The target was a bacterial DUF4258 domain-containing protein: MERLFWTKHSEAKMSFYHLSKQRVQRVLHTPKRIEEGIAPNTIAIMQVAGSQKHPYEIWVMLQETKTRRKIISAWRYPGRTKPGQPLPEEILREIREVRI

The starting binder was a nanobody, numbered sequentially rather than by an antibody scheme: AVQLQASGGGFVQPGGSLRLSCAASGFTFSTALMGWFRQAPGKEREFVSYIYDRLDFTYYADSVKGRFTISRDNSKNTVYLQMNSLRAEDTATYYCAKARSLSTEPSIALIDYWGQGTQVTVSS

Folding the sequences together gives this model.
Amino acid sequence: MERLFWTKHSEAKMSFYHLSKQRVQRVLHTPKRIEEGIAPNTIAIMQVAGSQKHPYEIWVMLQETKTRRKIISAWRYPGRTKPGQPLPEEILREIREVRI
Amino acid sequence: AVQLQASGGGFVQPGGSLRLSCAASGFTFSTALMGWFRQAPGKEREFVSYIYDRLDFTYYADSVKGRFTISRDNSKNTVYLQMNSLRAEDTATYYCAKARSLSTEPSIALIDYWGQGTQVTVSS
């Protein structure tokens, strides 16, 4: 079983977006989509949230090692992204800004 | 270079079982997004299964759910597809794939690299 580690950056992002650790862990357990990250051993995962009238997505950036899982960022994206289409620049910026 | 080499296909009677293997090289396997697709003659390639085991994520096409099981062995850089209760409609070339993205709305547009494929023929 991997242990979760929370970077200072992820904690700051979660505070800004009002995301609890429990909410982020739900994304890890039931992701709708998993995207390759840019930095080595990173992935972005997403879960749909909100309502049909007020849709948003919760995104989490992870770095995986054999024994550890770091939560390196998390945010809310207003709206819905579609698989197979280019990600919105806002999301790509978050993925690119990850520091290893 | 990325290589995906599928094997384990063959001829089998309806109700039988086969286990496909996909040996991978040329990329970091342990964090790779992997799946299986299949293509019958004259048809478009269709989704079978995805795996990212580090999140306990597996996903299956409805047509194979309950009969097929995807797994991986990171020590061997290999993905497996255990196919049970095979039917004539499972006859196809099976392709291992490395994806850029895994989604519960699968698409071939999400696949970066395809293997050579292995033939599975189910006939009475």
């Amino acid at each position: 079983m991997e242990r979760l580690f929370w970077t200072k950056h992820s904690e700051a992002k979660m505070s800004f977006y009002h995301l609890s650790k429990q909410r982020v862990q739900r994304v890890l357990h039931t992701p709708k989509r998993i995207e390759e990250g840019i930095a080595p051993n990173t992935i972005a995962i997403m879960q749909v949230a909100g309502s049909q009238k007020h849709p948003y997505e919760i995104w989490v950036m992870l770095q995986e090692t054999k024994t550890r899982r770091k939560i390196i960022s998390a945010w809310r994206y207003p709206g819905r992204t579609k698989p197979g289409q280019p990600l919105p620049e806002e999301i790509l910026r978050e993925i690119r800004e990850v520091r290893i | 270079a990325v290589q995906l080499q599928a094997s384990g296909g063959g001829f089998v009677q309806p109700g039988g079982s086969l286990r496909l293997s996909c040996a991978a090289s040329g990329f970091t396997f342990s964090t790779a997004l992997m799946g299986w697709f299949r293509q019958a003659p004259g048809k478009e390639r269709e989704f079978v299964s995805y795996i990212y085991d580090r999140l306990d994520f597996t996903y299956y096409a409805d047509s194979v759910k309950g009969r097929f099981t995807i797994s991986r062995d990171n020590s061997k850089n290999t993905v497996y597809l255990q196919m049970n209760s095979l039917r004539a409609e499972d006859t196809a070339t099976y392709y291992c794939a490395k994806a850029r993205s895994l989604s519960t709305e699968p698409s071939i547009a999400l696949i970066d690299y395809w293997g050579q494929g292995t033939q599975v023929t189910v006939s009475s």

All structures were computer models, and all effects on binding were predicted from them rather than measured.

Trial 1 combined Leu33Met in CDR1 with Leu110Ser in CDR3. Leu33 had rested against target Ile34, Glu35 and Glu36, and Leu110 against target Pro83 and Gly84. Predicted binding was stronger, and the variant became the parent for subsequent mutations. Methionine kept the same strand contacts, while serine hydrogen-bonded to the backbone of target Gly84. A small polar residue may have suited that loop, although neither mutation was tested alone.

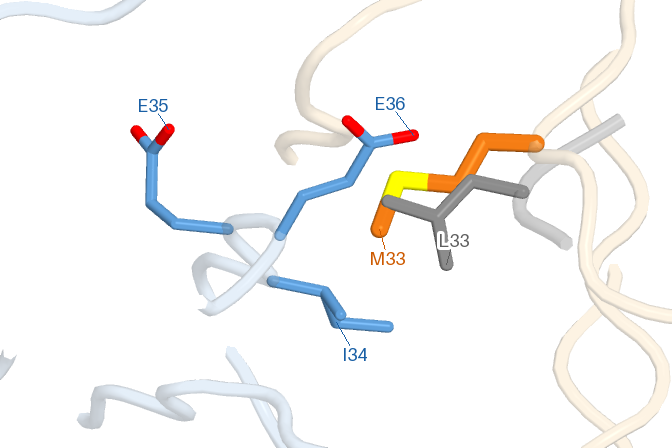
Leu33Met beside target Ile34, Glu35 and Glu36, with the old side chain gray, the new orange and target residues blue. Dashes in these pictures mark polar contacts in a single prediction; the text counts only contacts that most of the models share.

Trial 2 introduced Ser107Thr and Ser110Gly in CDR3, where the serines had contacted target Pro83 and Gly84, respectively. The pair came out ahead in the prediction and was carried forward. Threonine stayed against Pro83, glycine made no lasting contact, and binder Arg54 gained a salt bridge to target Glu64. The hydrogen bond from position 110 was apparently dispensable.

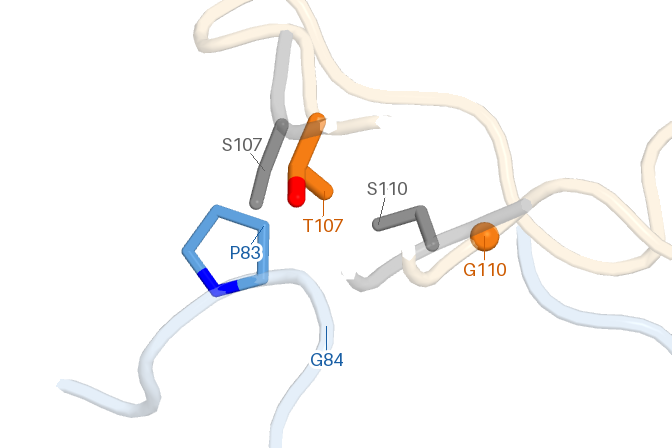
Ser107Thr and Ser110Gly near target Pro83 and Gly84.

In trial 3, Tyr52Asn replaced a CDR2 ring that had lain against target Ile34 and Ile43. Predicted binding was much weaker, and the parent was retained. The variant could not be placed reliably, plausibly because a short amide could not cover these hydrophobic strand residues.

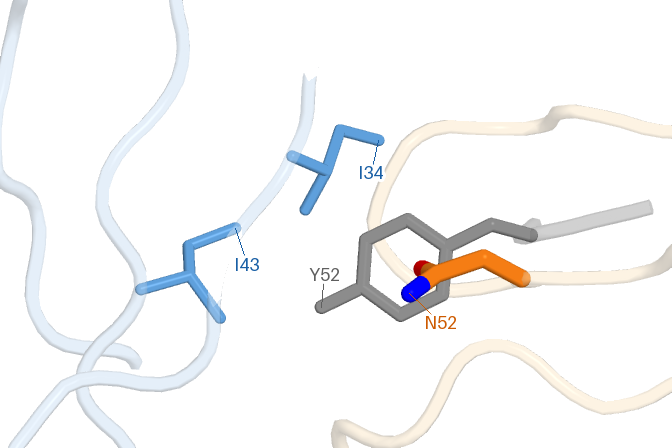
Tyr52Asn with target Ile34 and Ile43.

Trial 4 paired Arg100Tyr with Leu102Glu in CDR3. The original residues had formed backbone hydrogen bonds with target Glu36 and Ile34, respectively. The variant fell far behind in the prediction and was discarded. No dependable binding geometry emerged. Removing a positive charge and adding a negative one near target Glu35 and Glu36 may have been unfavorable.

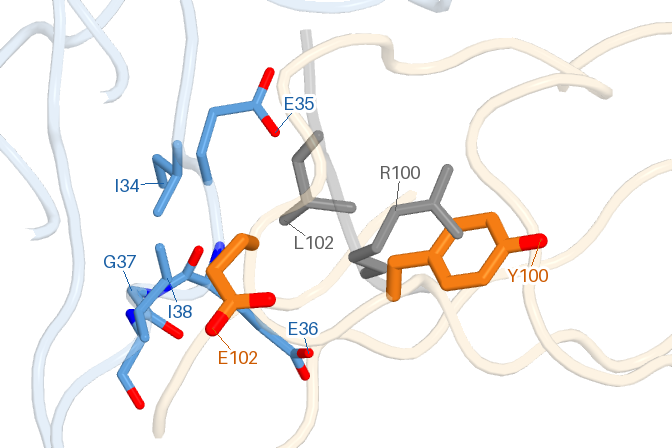
Arg100Tyr and Leu102Glu overlaid on the parent's pose, beside target Ile34 through Ile38.

Trial 5 tested Arg54Asp in CDR2, where arginine had formed a salt bridge with target Glu64 and hydrogen-bonded through its backbone to target Arg69. The mutation was predicted to weaken binding greatly and was dropped. The variant's position was uncertain, but repulsion between aspartate and Glu64 was a plausible cause.

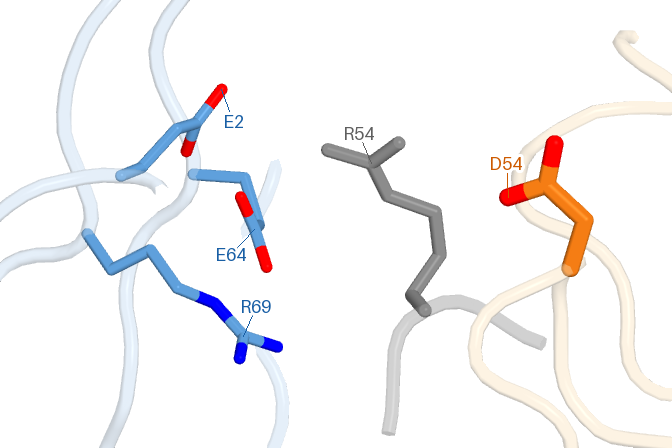
Arg54Asp overlaid on the parent's pose, with target Glu2, Glu64 and Arg69.

Trial 6 made Thr104Gly in CDR3. Threonine had leaned on target Lys32 and shared a backbone hydrogen bond with it. Predicted binding was weaker, so threonine stayed. Glycine preserved the bond but not the packing, and binder Ser103 lost its hydrogen bond to Lys32, suggesting that threonine helped hold this segment in place.

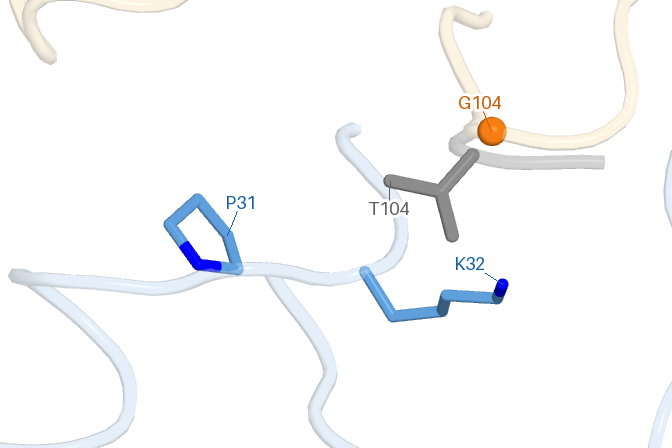
Thr104Gly beside target Pro31 and Lys32.

Trial 7 combined Ser101Leu and Leu102Asp. Ser101 had hydrogen-bonded to target Glu35, and the Leu102 backbone to target Ile34. The pair came out far behind in the prediction and was rejected. The binder shifted: Leu101 took over the backbone pairing with Ile34, while Asp102 contacted target Arg33, Pro83 and Gly84. Binder Met33 and Tyr52 lost packing, which the new contacts apparently could not offset.

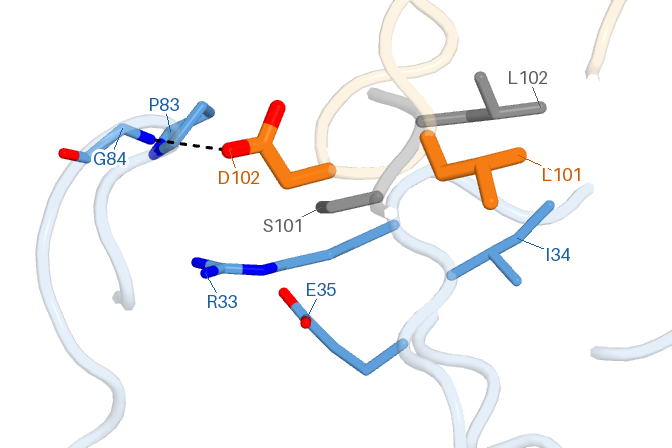
Ser101Leu and Leu102Asp with target Arg33, Ile34, Glu35, Pro83 and Gly84.

In trial 8, Ala109Thr enlarged a CDR3 residue that had sat against target Gly84. Predicted binding was essentially unchanged, and the parent kept alanine. Threonine only grazed Gly84, so its extra atoms seemed to add little.

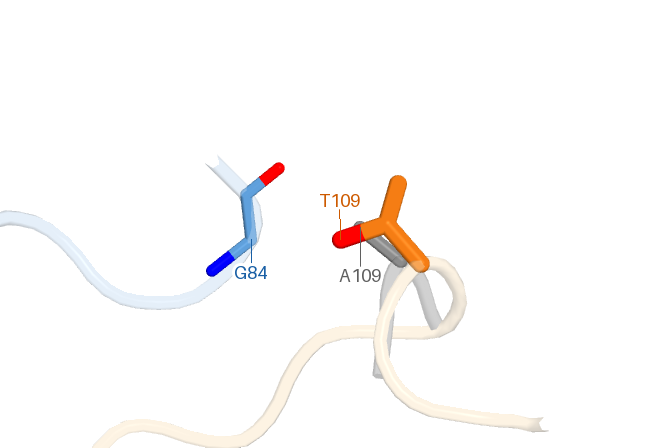
Ala109Thr next to target Gly84.

Trial 9 introduced Thr107Asn and Gly110Leu. Threonine had touched target Pro83, whereas glycine had no stable partner. Predicted binding was much weaker, and neither was kept. Asparagine hydrogen-bonded to the Pro83 backbone and leucine packed against that proline, but the binder's salt bridges to target Glu64 and Glu36 disappeared. Added bulk here may have disturbed the fit elsewhere.

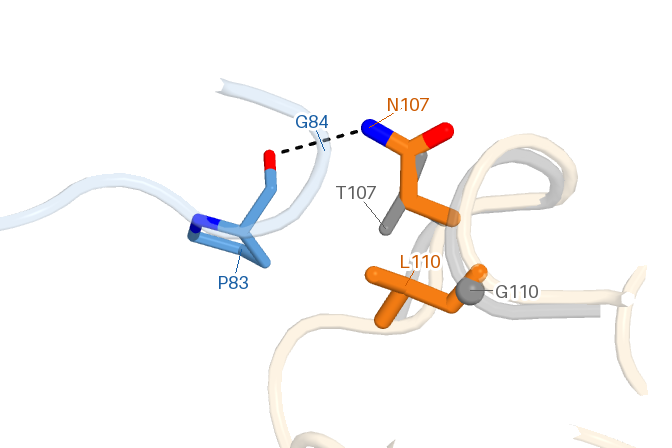
Thr107Asn and Gly110Leu near target Pro83 and Gly84.

Trial 10 paired Ser101Thr with Thr104Ala, at positions that had contacted target Glu35 and Lys32, respectively. The variant came out behind in the prediction and was set aside. Both contacts survived, and Thr101 added packing against target Arg33 and Glu35. As with glycine at 104, binder Ser103 lost its bond to Lys32, a possible cause that could not be separated from the change at 101.

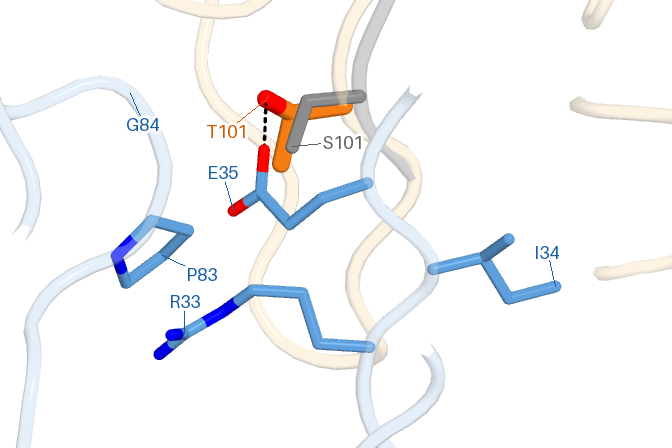
Ser101Thr among target Arg33, Ile34, Glu35, Pro83 and Gly84.

Trial 11 tested Met33Tyr with Thr107Ser. Methionine had lain against target Ile34 and Glu36, and threonine against target Pro83. Together the mutations were predicted to weaken binding sharply, leaving the parent in place. Tyrosine kept methionine's partners, but serine scarcely reached Pro83, and binder Lys98 and Arg100 lost their bonds to Glu36. The rigid ring may have crowded that part of the strand.

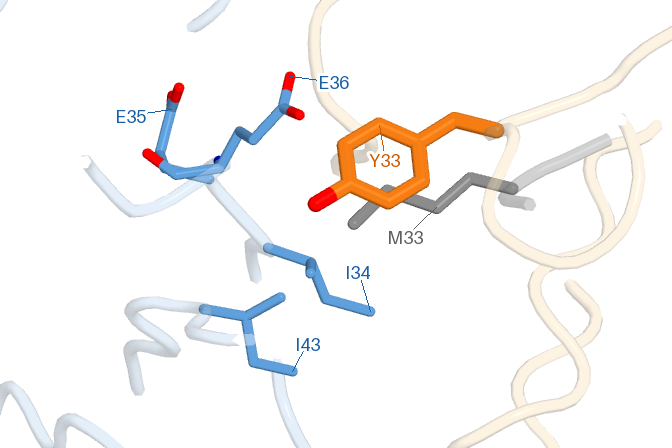
Met33Tyr with target Ile34, Glu35, Glu36 and Ile43.

Trial 12 made Arg54Pro and Leu55Ala in CDR2. Arginine had engaged target Glu64 and Arg69, while leucine had covered target Ile34, Ile43 and Ile45. The prediction put this variant far behind, and it was dropped. It had no reliable placement, perhaps because it lacked both a charge partner and hydrophobic bulk, while proline also constrained the loop.

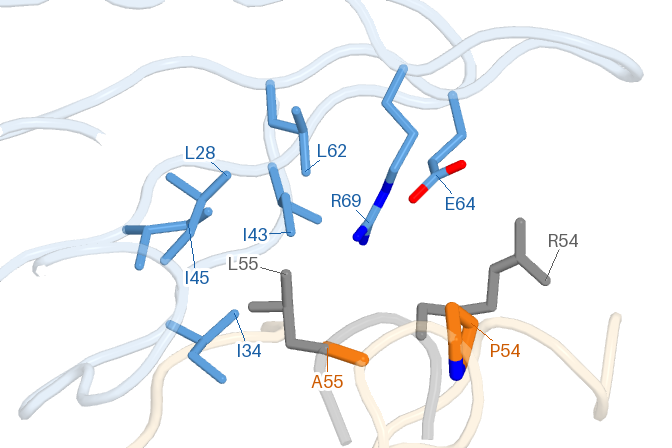
Arg54Pro and Leu55Ala overlaid on the parent's pose, with target residues including Ile34, Ile43, Ile45, Glu64 and Arg69.

In trial 13, Leu102Ile altered a CDR3 residue whose backbone had paired with target Ile34. The mutation was predicted to strengthen binding and entered the parent. Isoleucine kept the hydrogen bond and added packing against Ile34. Its branching near the backbone, which favors extended conformations, may have suited pairing with a strand.

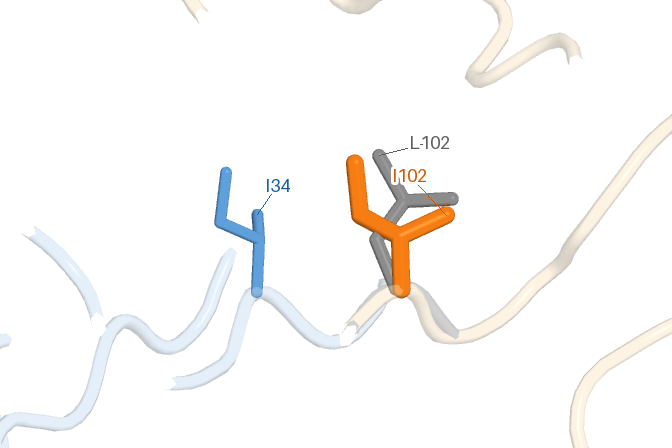
Leu102Ile beside target Ile34.

Trial 14 tested Leu55Ala alone, shortening the side chain that had covered target Ile34, Ile43 and Ile45. Predicted binding was far weaker, and leucine was retained. Alanine made no persistent contact and the binder shifted, suggesting that leucine anchored CDR2 on this hydrophobic patch.

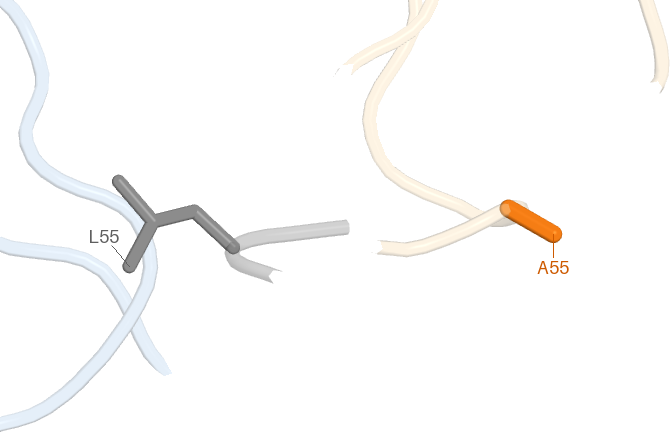
Leu55Ala, with the parent binder overlaid on the variant's pose.

Trial 15 combined Leu55Ile, at the same patch, with Ile102Tyr, at a position that had engaged target Ile34. The pair came out far behind in the prediction and was discarded. Ile55 reached only target Ile45. Tyr102 kept the backbone bond and touched target Arg33 and Ile34, but binder Met33 and Tyr52 lost contacts. Side-chain shape therefore seemed to matter as well as hydrophobicity, though either mutation could have been responsible.

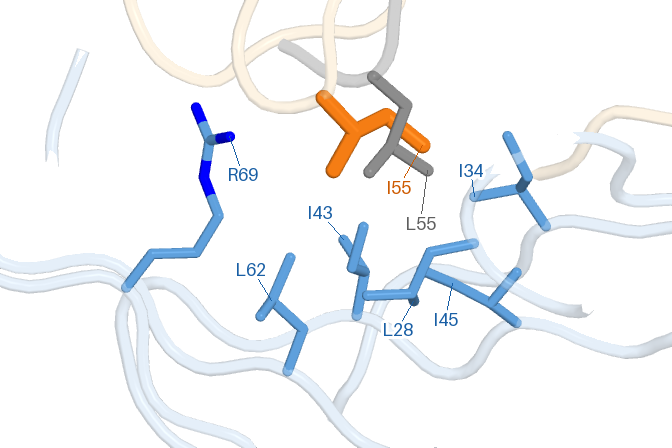
Leu55Ile among target Leu28, Ile34, Ile43, Ile45, Leu62 and Arg69.

In trial 16, Phe57Val replaced a CDR2 ring that had rested on target Pro31 and Ile34. Predicted binding was weaker, so phenylalanine stayed. Valine touched both residues and some contacts formed elsewhere, but binder Leu55 left Ile34, and binder Ser103 and Thr104 lost hydrogen bonds to target Lys32. The larger ring may have supported the surrounding fit.

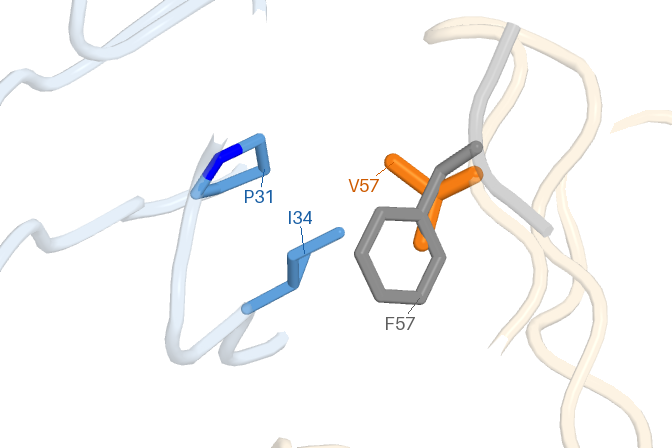
Phe57Val beside target Pro31 and Ile34.

Trial 17 introduced Met33Thr and Ala109Gln. Methionine had spanned target Ile34 through Glu36, and alanine had touched target Gly84. The mutations were predicted to weaken binding greatly and were not kept. Glutamine still met Gly84, but threonine had no steady partner and the binder moved, possibly because threonine was too short to reach the strand.

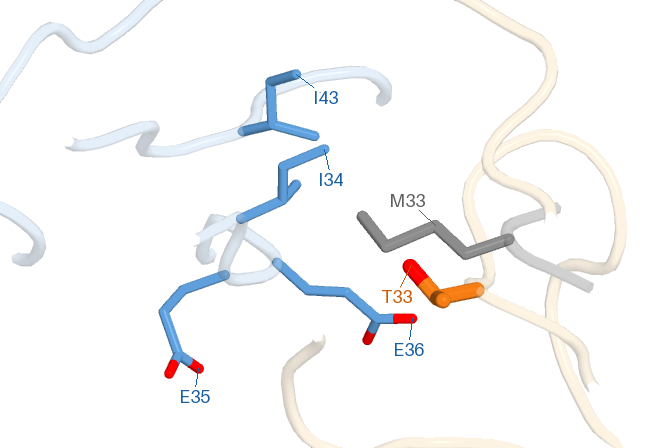
Met33Thr with target Ile34, Glu35, Glu36 and Ile43.

Trial 18 paired Met33Asp with Tyr52Leu. Both original residues had touched target Ile34, with methionine also reaching target Glu35 and Glu36, and tyrosine target Ile43. Predicted binding was much weaker, and the parent stood. No trustworthy arrangement emerged. Aspartate may have repelled the glutamates, and leucine may have covered less surface than the ring.

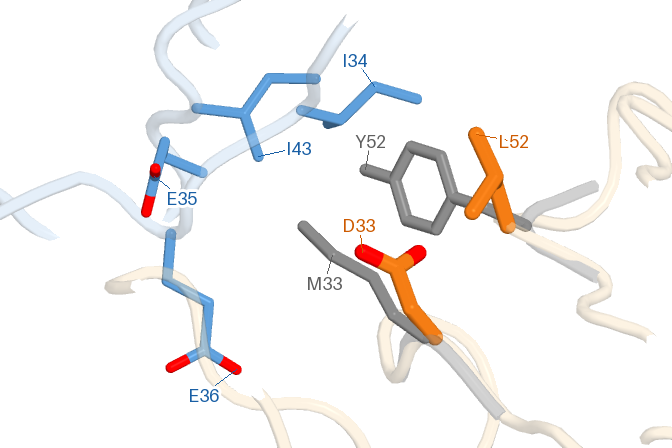
Met33Asp and Tyr52Leu overlaid on the parent's pose, with target Ile34, Glu35, Glu36 and Ile43.

The best design, from trial 13, carried Leu33Met, Leu102Ile, Ser107Thr and Leu110Gly and came out far ahead of the starting nanobody in the prediction: AVQLQASGGGFVQPGGSLRLSCAASGFTFSTAMMGWFRQAPGKEREFVSYIYDRLDFTYYADSVKGRFTISRDNSKNTVYLQMNSLRAEDTATYYCAKARSISTEPTIAGIDYWGQGTQVTVSS

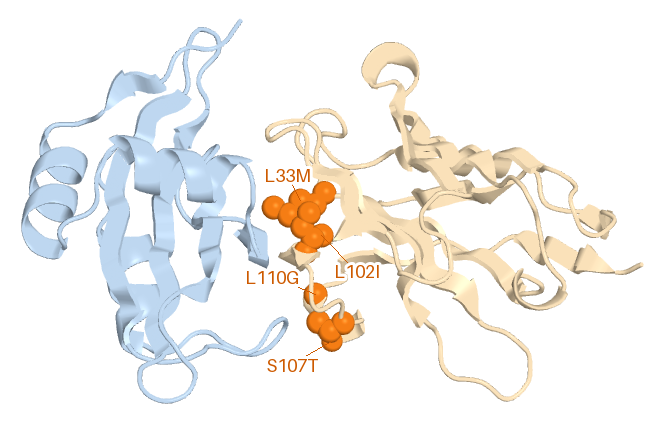
The final complex, with the target pale blue, the binder pale orange and side chains differing from the start as orange spheres.

Overall, the predictions favored covering the target's hydrophobic strand surface around Ile34, Ile43 and Ile45 with a flexible methionine at binder position 33, aromatic rings at 52 and 57, and leucine at 55. They also favored CDR3 backbone pairing with target Lys32, Ile34 and Glu36, supported by isoleucine at binder position 102 and threonine at 104. Around this core, binder Arg54 complemented target Glu2 and Glu64, while binder Lys98 and Glu105, neither of which was varied, paired with target Glu36 and Lys32. Near target Pro83 and Gly84, the preferred binder had threonine at 107 and glycine at 110, although that evidence came only from paired mutations. The predictions disfavored shrinking the hydrophobic anchors, as well as variants with acidic residues at binder positions 33, 54 or 102, or tyrosine at 33 or 102.